Mutating a minibinder against a Haloterrigena DUF7344 protein

The surface that the binder covered was a helical patch on a DUF7344 domain-containing protein from Haloterrigena. Two stretches far apart in sequence formed it, presenting hydrophobic side chains alongside a few charged ones.

Target sequence: MTGEPPIDGVGSGPYLDEFFAALANYRRRCVLHYLRAEGRASLGGIARQIAAWERAYRSDIGSAELLDRIEIELFHIHLPRLREVSLVGYDRQTSLVIYRDPPDIVKAILDLCTSRDIPS

Starting binder, 92 residues: NDDDDDDDDEKKRKEKLETIVPLFFELYDEIAKYKDKELMELFRQLFMEIMNDPEGSEPKAKKILKKMKKINEDRDNKEFDKIVDEIMKEFD

Co-folded model of the target and the binder:
């Protein structure tokens, strides 16, 4: 009964390893790379940009099939995970994904990933 | 001359971090599945040591990497061992 245990999780913000889990996927990092520049974008716009970047690396993939797959993954997997750690928001009125200014450590990680993630 | 050396050192530091960060993601992928709090704490310490002082972190970083290898030894994870060795090579 002595002392309060530490309270982690909901409402206090993510720990570093939760940010690593969110950033440990190429498409999730690409969402953030794009939104960092745009501020906000539609799911379709994000998917088109990710498709363009992936096709620069792997030109053997059909563009329509790739785009559909990315849109499905963004909607069901990636955007929910990014929202859980407050790196993006969603505006229901405009149907736009919104960049949430992330902590400095996340920005530093993204900066270090840029040259490998985005084709030059 | 000496002022120009600072620019070259900063470029080398950035290139080192750009090489190491992808290895951190691979390392995370290999250890997160174990749900091992001690390994994850060492991963966090390793990351913060390297990010805060990439040039001066070598003794602590190598010590942490060796401890992670020892803790994970019984799991016989060859990919984990390879990633750890690759990170260690960035300090040689």
């Amino acid at each position: 009964m002595t002392g309060e245990p530490p309270i982690d999780g909901v409402g206090s913000g993510p720990y570093l390893d939760e940010f690593f889990a969110a950033l440990a996927n190429y498409r999730r990092r690409c969402v953030l790379h794009y939104l960092r520049a745009e501020g906000r974008a539609s799911l379709g716009g994000i998917a088109r940009q990710i498709a363009a970047w992936e096709r620069a690396y792997r030109s053997d993939i059909g563009s329509a099939e790739l785009l559909d797959r990315i849109e499905i993954e963004l909607f069901h997997i990636h955007l929910p995970r990014l929202r859980e750690v407050s790196l993006v928001g969603y505006d229901r009125q405009t149907s736009l994904v919104i960049y949430r200014d992330p902590p400095d450590i996340v920005k530093a990680i993204l900066d270090l990933c840029t040259s490998r993630d985005i084709p030059s | 001359n000496d002022d120009d050396d600072d620019d070259d050192d900063e470029k080398k530091r950035k290139e080192k971090l750009e090489t190491i960060v992808p290895l951190f993601f691979e390392l995370y992928d290999e250890i997160a599945k174990y749900k091992d709090k001690e390994l994850m704490e060492l991963f966090r310490q390793l990351f913060m040591e390297i990010m805060n002082d990439p040039e001066g972190s070598e003794p602590k970083a190598k010590k942490i990497l060796k401890k992670m290898k020892k803790i994970n030894e019984d799991r016989d994870n060859k990919e984990f061992d390879k990633i750890v060795d690759e990170i260690m090579k960035e300090f040689d």

On the target, one stretch included L16, D17, F20 and L23, and the other I105, I109, L112 and R116. The binder met them with its first and second helices. All structures and binding outcomes described here came from computer prediction, not measurement. Every mutation was made in the binder, and each mutant was compared with the reference, the best design up to that point, which was initially the starting binder.

The first mutant carried F43H, in the second helix, where the phenylalanine had packed against target F20. Predicted binding was much weaker, and the model could not place the binder with confidence. Histidine is smaller and more polar, and in these surroundings it may have been a poor partner for the target's ring.

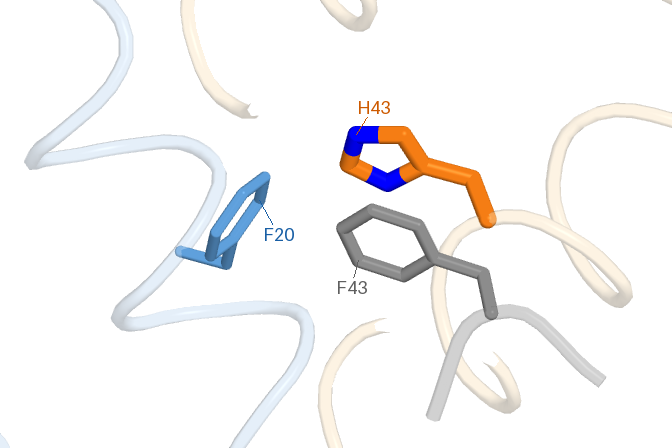
F43H near target F20, with the old side chain in gray, the new one in orange and the target in blue. Only one of the repeated predictions is pictured each time, with dashes for its possible hydrogen bonds; the description keeps to bonds found in a majority of the models.

Next door, R44M removed an arginine that had formed a salt bridge with target D17. The mutation was predicted to diminish binding, and no reliable binding position emerged. Methionine keeps much of arginine's length but none of its charge, which suggested that the charge mattered.

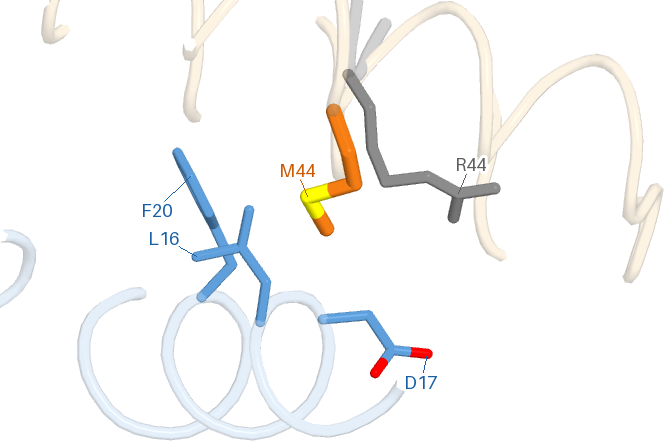
R44M with target L16, D17 and F20.

L17Y and F47Y were made together. Binder L17, in the first helix, had rested on target L112, while F47, in the second, had lain among target L16, F20, I105 and I109. The pair brought a large predicted loss and left the binder's placement uncertain. Either tyrosine could have crowded the interface or buried an unpaired hydroxyl.

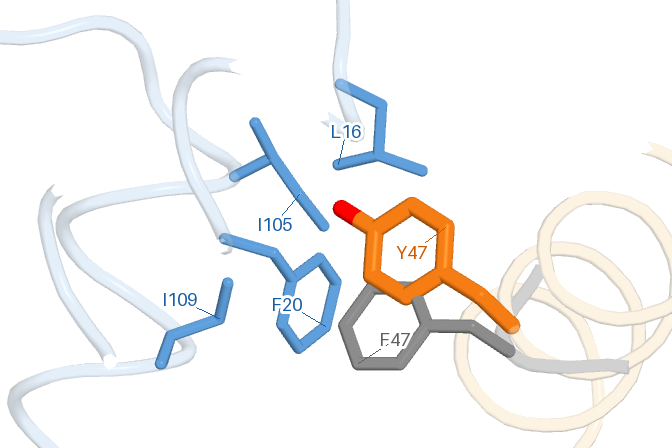
F47Y laid onto the earlier design's pose, with target L16, F20, I105 and I109.

Another mutant combined F47Y with K14Q, at a first-helix lysine that had only grazed target L112. It was a far poorer predicted binder, again without a dependable arrangement on the target. F47Y was common to both double mutants, so a hydroxyl in that hydrophobic cluster was the likely cause, although it was never tested alone.

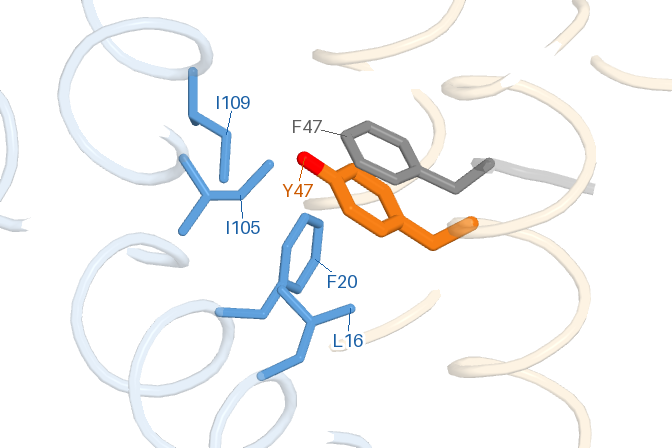
F47Y among target L16, F20, I105 and I109.

F25L shrank a first-helix side chain that had reached target F20, L23, A24, R29, I109 and C113. It was predicted to boost binding greatly, and this mutant became the reference. The leucine touched only L23, R29 and I109. Elsewhere, binder V21 gained target I109 and binder Y28 hydrogen-bonded to the backbone of target D17, while binder F47 and M48 lost target L16. The smaller side chain may have let the helix settle more comfortably, even though it touched less of the target itself.

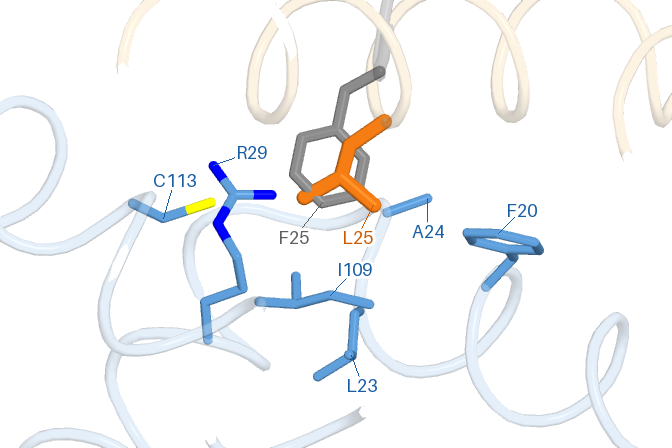
F25L with target F20, L23, A24, R29, I109 and C113.

In the first helix, E18L replaced a glutamate that had leaned on target L112. Predicted binding fell sharply. The leucine still lay against L112, so the contacts did not explain the loss.

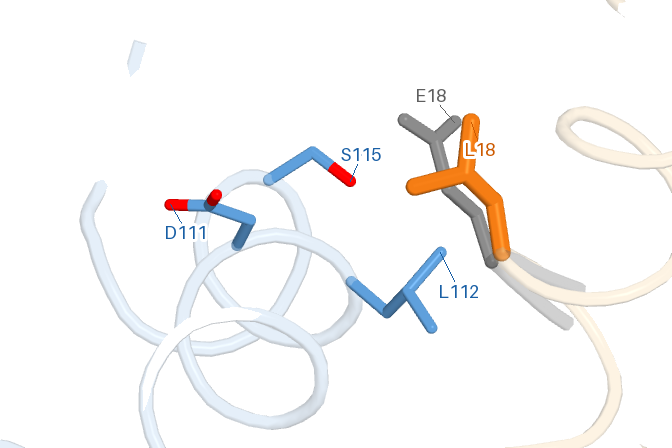
E18L beside target D111, L112 and S115.

V21M and Y28F altered two first-helix positions. V21 had touched target I109 and L112, and Y28 had covered target F20 and A21 while hydrogen-bonding to the D17 backbone. Together the mutations were predicted to impair binding severely. M21 additionally reached target C113, and binder F24 settled against target F20. F28 lay against D17, F20 and A21 but could not make the hydrogen bond. That missing bond or the longer methionine may have been costly here, but this mutant could not separate them.

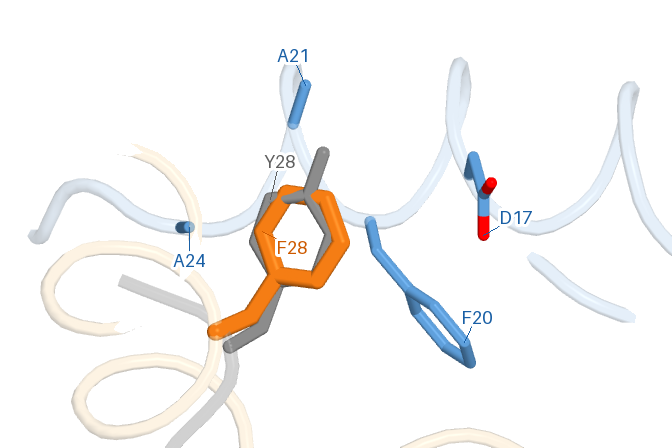
Y28F with target D17, F20, A21 and A24.

V21M was then paired with K14R, again changing the valine on target I109 and L112 and the lysine at the fringe of L112. Predicted binding was essentially unchanged, and the reference stayed. R14 lay against L112 and hydrogen-bonded to the backbone of target D111, and M21 again reached C113, but binder L25 lost target I109. Methionine was thus tolerated in this pairing, either because it was harmless or because the arginine offset its cost.

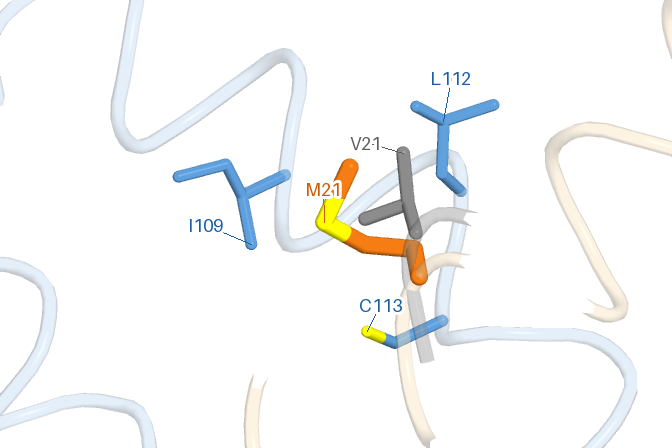
V21M with target I109, L112 and C113.

R44N shortened the arginine that, in this reference, touched target G13 as well as pairing with D17. The result was a predicted loss. The asparagine lay against target L16, as did binder F47, and binder L25 picked up target F20 and A24. Like methionine, asparagine is uncharged, and the added packing apparently could not make up for the salt bridge.

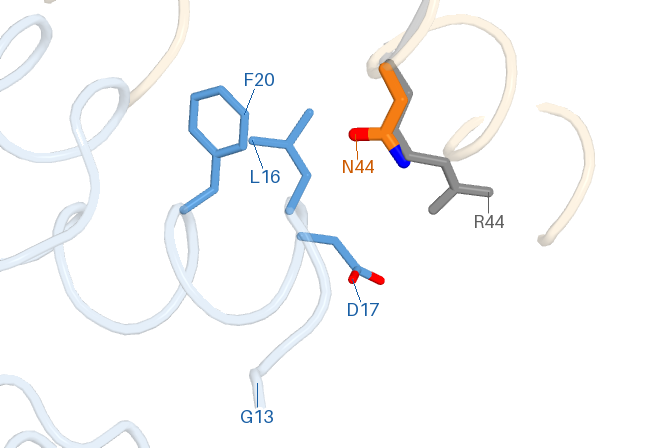
R44N with target G13, L16, D17 and F20.

F47I put a branched aliphatic side chain in place of the ring that sat on target F20, I105 and I109. Predicted binding was far weaker, and the binder shifted on the target. I47 touched L16 and F20 but neither target isoleucine. Binder L25 traded target I109 for F20 and A24, while binder Y28 moved onto A24, losing F20 and its hydrogen bond. Taken with the tyrosine mutants, this suggested that the position needed both the reach of phenylalanine and its nonpolar tip.

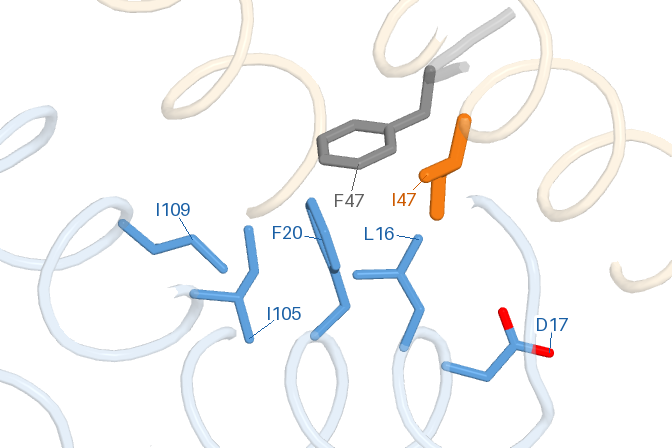
F47I with target L16, D17, F20, I105 and I109.

Y34A trimmed a first-helix residue that had made no consistent contact with the target. This mutant was a poorer predicted binder. The alanine also stayed clear of the target, but binder Y28 lost its hydrogen bond and binder P22 met target C113. The effect was presumably indirect, perhaps through the way the binder's helices supported each other.

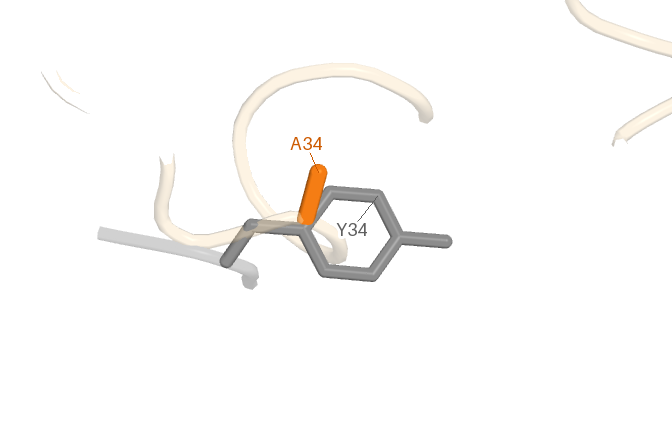
Y34A, with no target residue close enough to be drawn.

M40F and R44G both fell in the second helix, where M40 had brushed target D17 and R44 had contacted G13 and bridged to D17. A large predicted loss followed, with no trustworthy placement of the binder. Glycine removed the charge and tends to destabilize helices, although the bulky F40 may also have contributed.

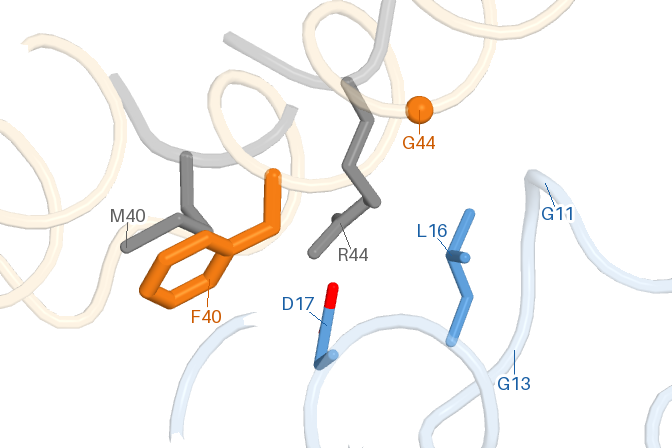
R44G and M40F with target G11, G13, L16 and D17.

Y28F and F43H were next combined. Both original rings had touched target F20, and Y28 had also contacted A21 and hydrogen-bonded to the D17 backbone. The combination was predicted to improve binding, and it became the reference, with F25L retained. F28 lay on D17, F20 and A21, and H43 stayed against F20. Binder F24 and L25 also closed on F20, while L25 lost target I109 and binder P22 gained target C113.

Closer packing around F20 may have outweighed the lost hydrogen bond, but neither mutation could be credited alone. Both had appeared in mutants with large predicted losses, F43H before F25L was present and Y28F alongside V21M. Their effects therefore seemed to depend on the surrounding residues.

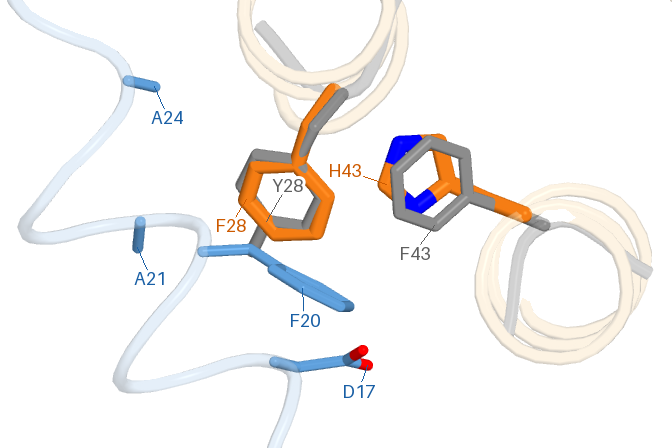
Y28F and F43H with target D17, F20, A21 and A24.

D29A and M40K changed one residue in each helix. Binder D29 had lain against target A24, and M40 had made only glancing contact with target D17. Predicted binding was stronger, and both mutations passed into the new reference. A29 and K40 hardly touched those same partners. The new interactions centered on target R116, which formed a backbone hydrogen bond with binder E18 and both packed against and hydrogen-bonded to binder T19. Binder P22 lost R116, and binder V21 lost target I109. Alanine may have steadied the helix, or lysine may have suited the negative charge of D17, but their contributions were not separated.

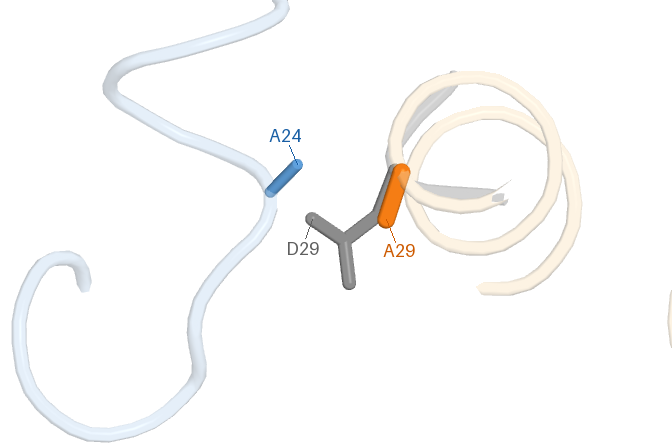
D29A beside target A24.

E18D shortened the glutamate that now both rested on target L112 and shared the backbone hydrogen bond with R116. It was predicted to diminish binding. The aspartate kept that bond and added one to target S115, but no longer lay against L112. Charge alone was apparently insufficient without glutamate's length.

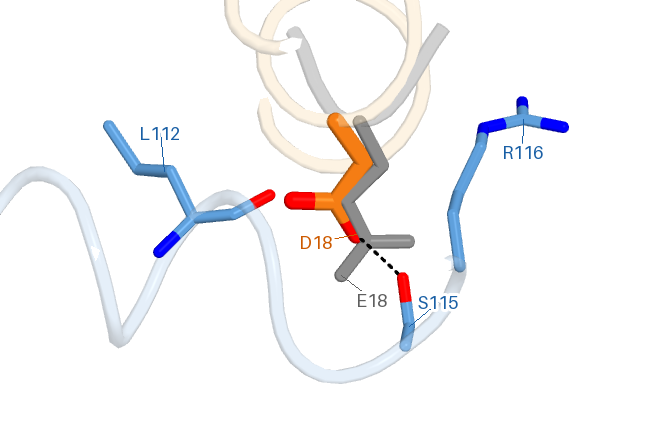
E18D with target L112, S115 and R116.

E18R was combined with F24Y, altering that same glutamate on target L112 and R116 and a first-helix ring on target F20. The mutant was a poorer predicted binder. R18 and Y24 kept their contacts with L112 and F20, respectively, but the backbone hydrogen bond to R116 disappeared, as did the packing of binder T19 against it. A positive charge near R116 may have been unfavorable, though the added hydroxyl at position 24 could have shared the blame.

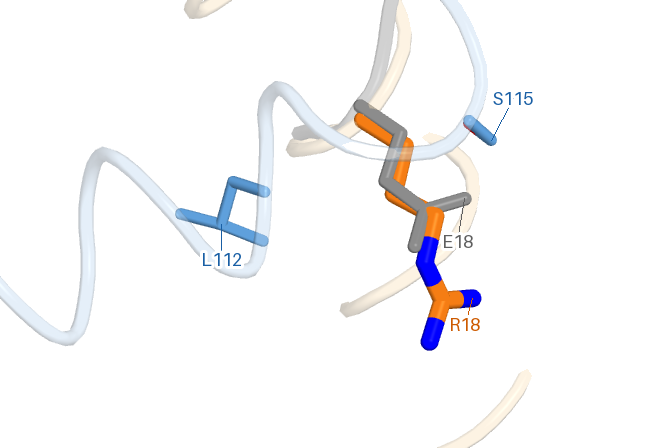
E18R beside target L112 and S115.

The best design overall was the reference carrying F25L, Y28F, D29A, M40K and F43H. It was a far better predicted binder than the starting design, and its interface was modelled with confidence.

Final binder: NDDDDDDDDEKKRKEKLETIVPLFLELFAEIAKYKDKELKELHRQLFMEIMNDPEGSEPKAKKILKKMKKINEDRDNKEFDKIVDEIMKEFD

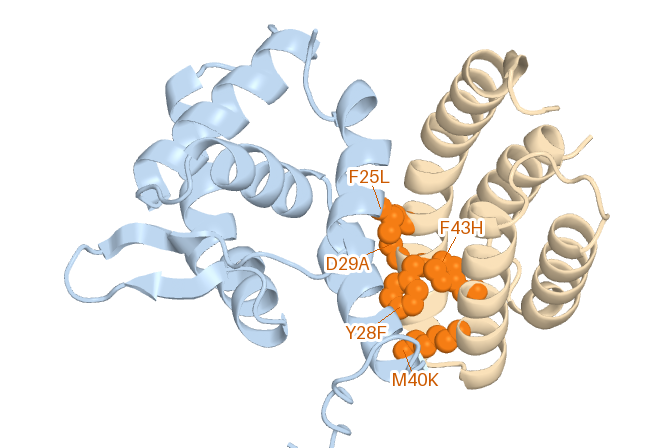
The whole final complex, with the target in pale blue, the binder in pale orange and the side chains that differ from the start as orange spheres.

On this target, the predictions favored a binder that surrounded target F20 with F24, L25, F28, H43 and F47, and covered target L112 with L17, E18, V21 and M51. Position 47 was best served by phenylalanine, which also reached target I105 and I109, and position 25 by the smaller leucine. Among the polar interactions, they favored arginine at 44 to pair with target D17, and glutamate at 18, which joined T19 in holding target R116. F28 with H43, and A29 with K40, were supported only as pairs in the backgrounds tested.

The predictions argued against tyrosine or isoleucine at 47, uncharged replacements at 44, the tested substitutes for glutamate at 18, and trimming Y34 even though it lay outside the interface. They rewarded side chains that fitted together on this surface, and extra contacts alone did not ensure a predicted gain.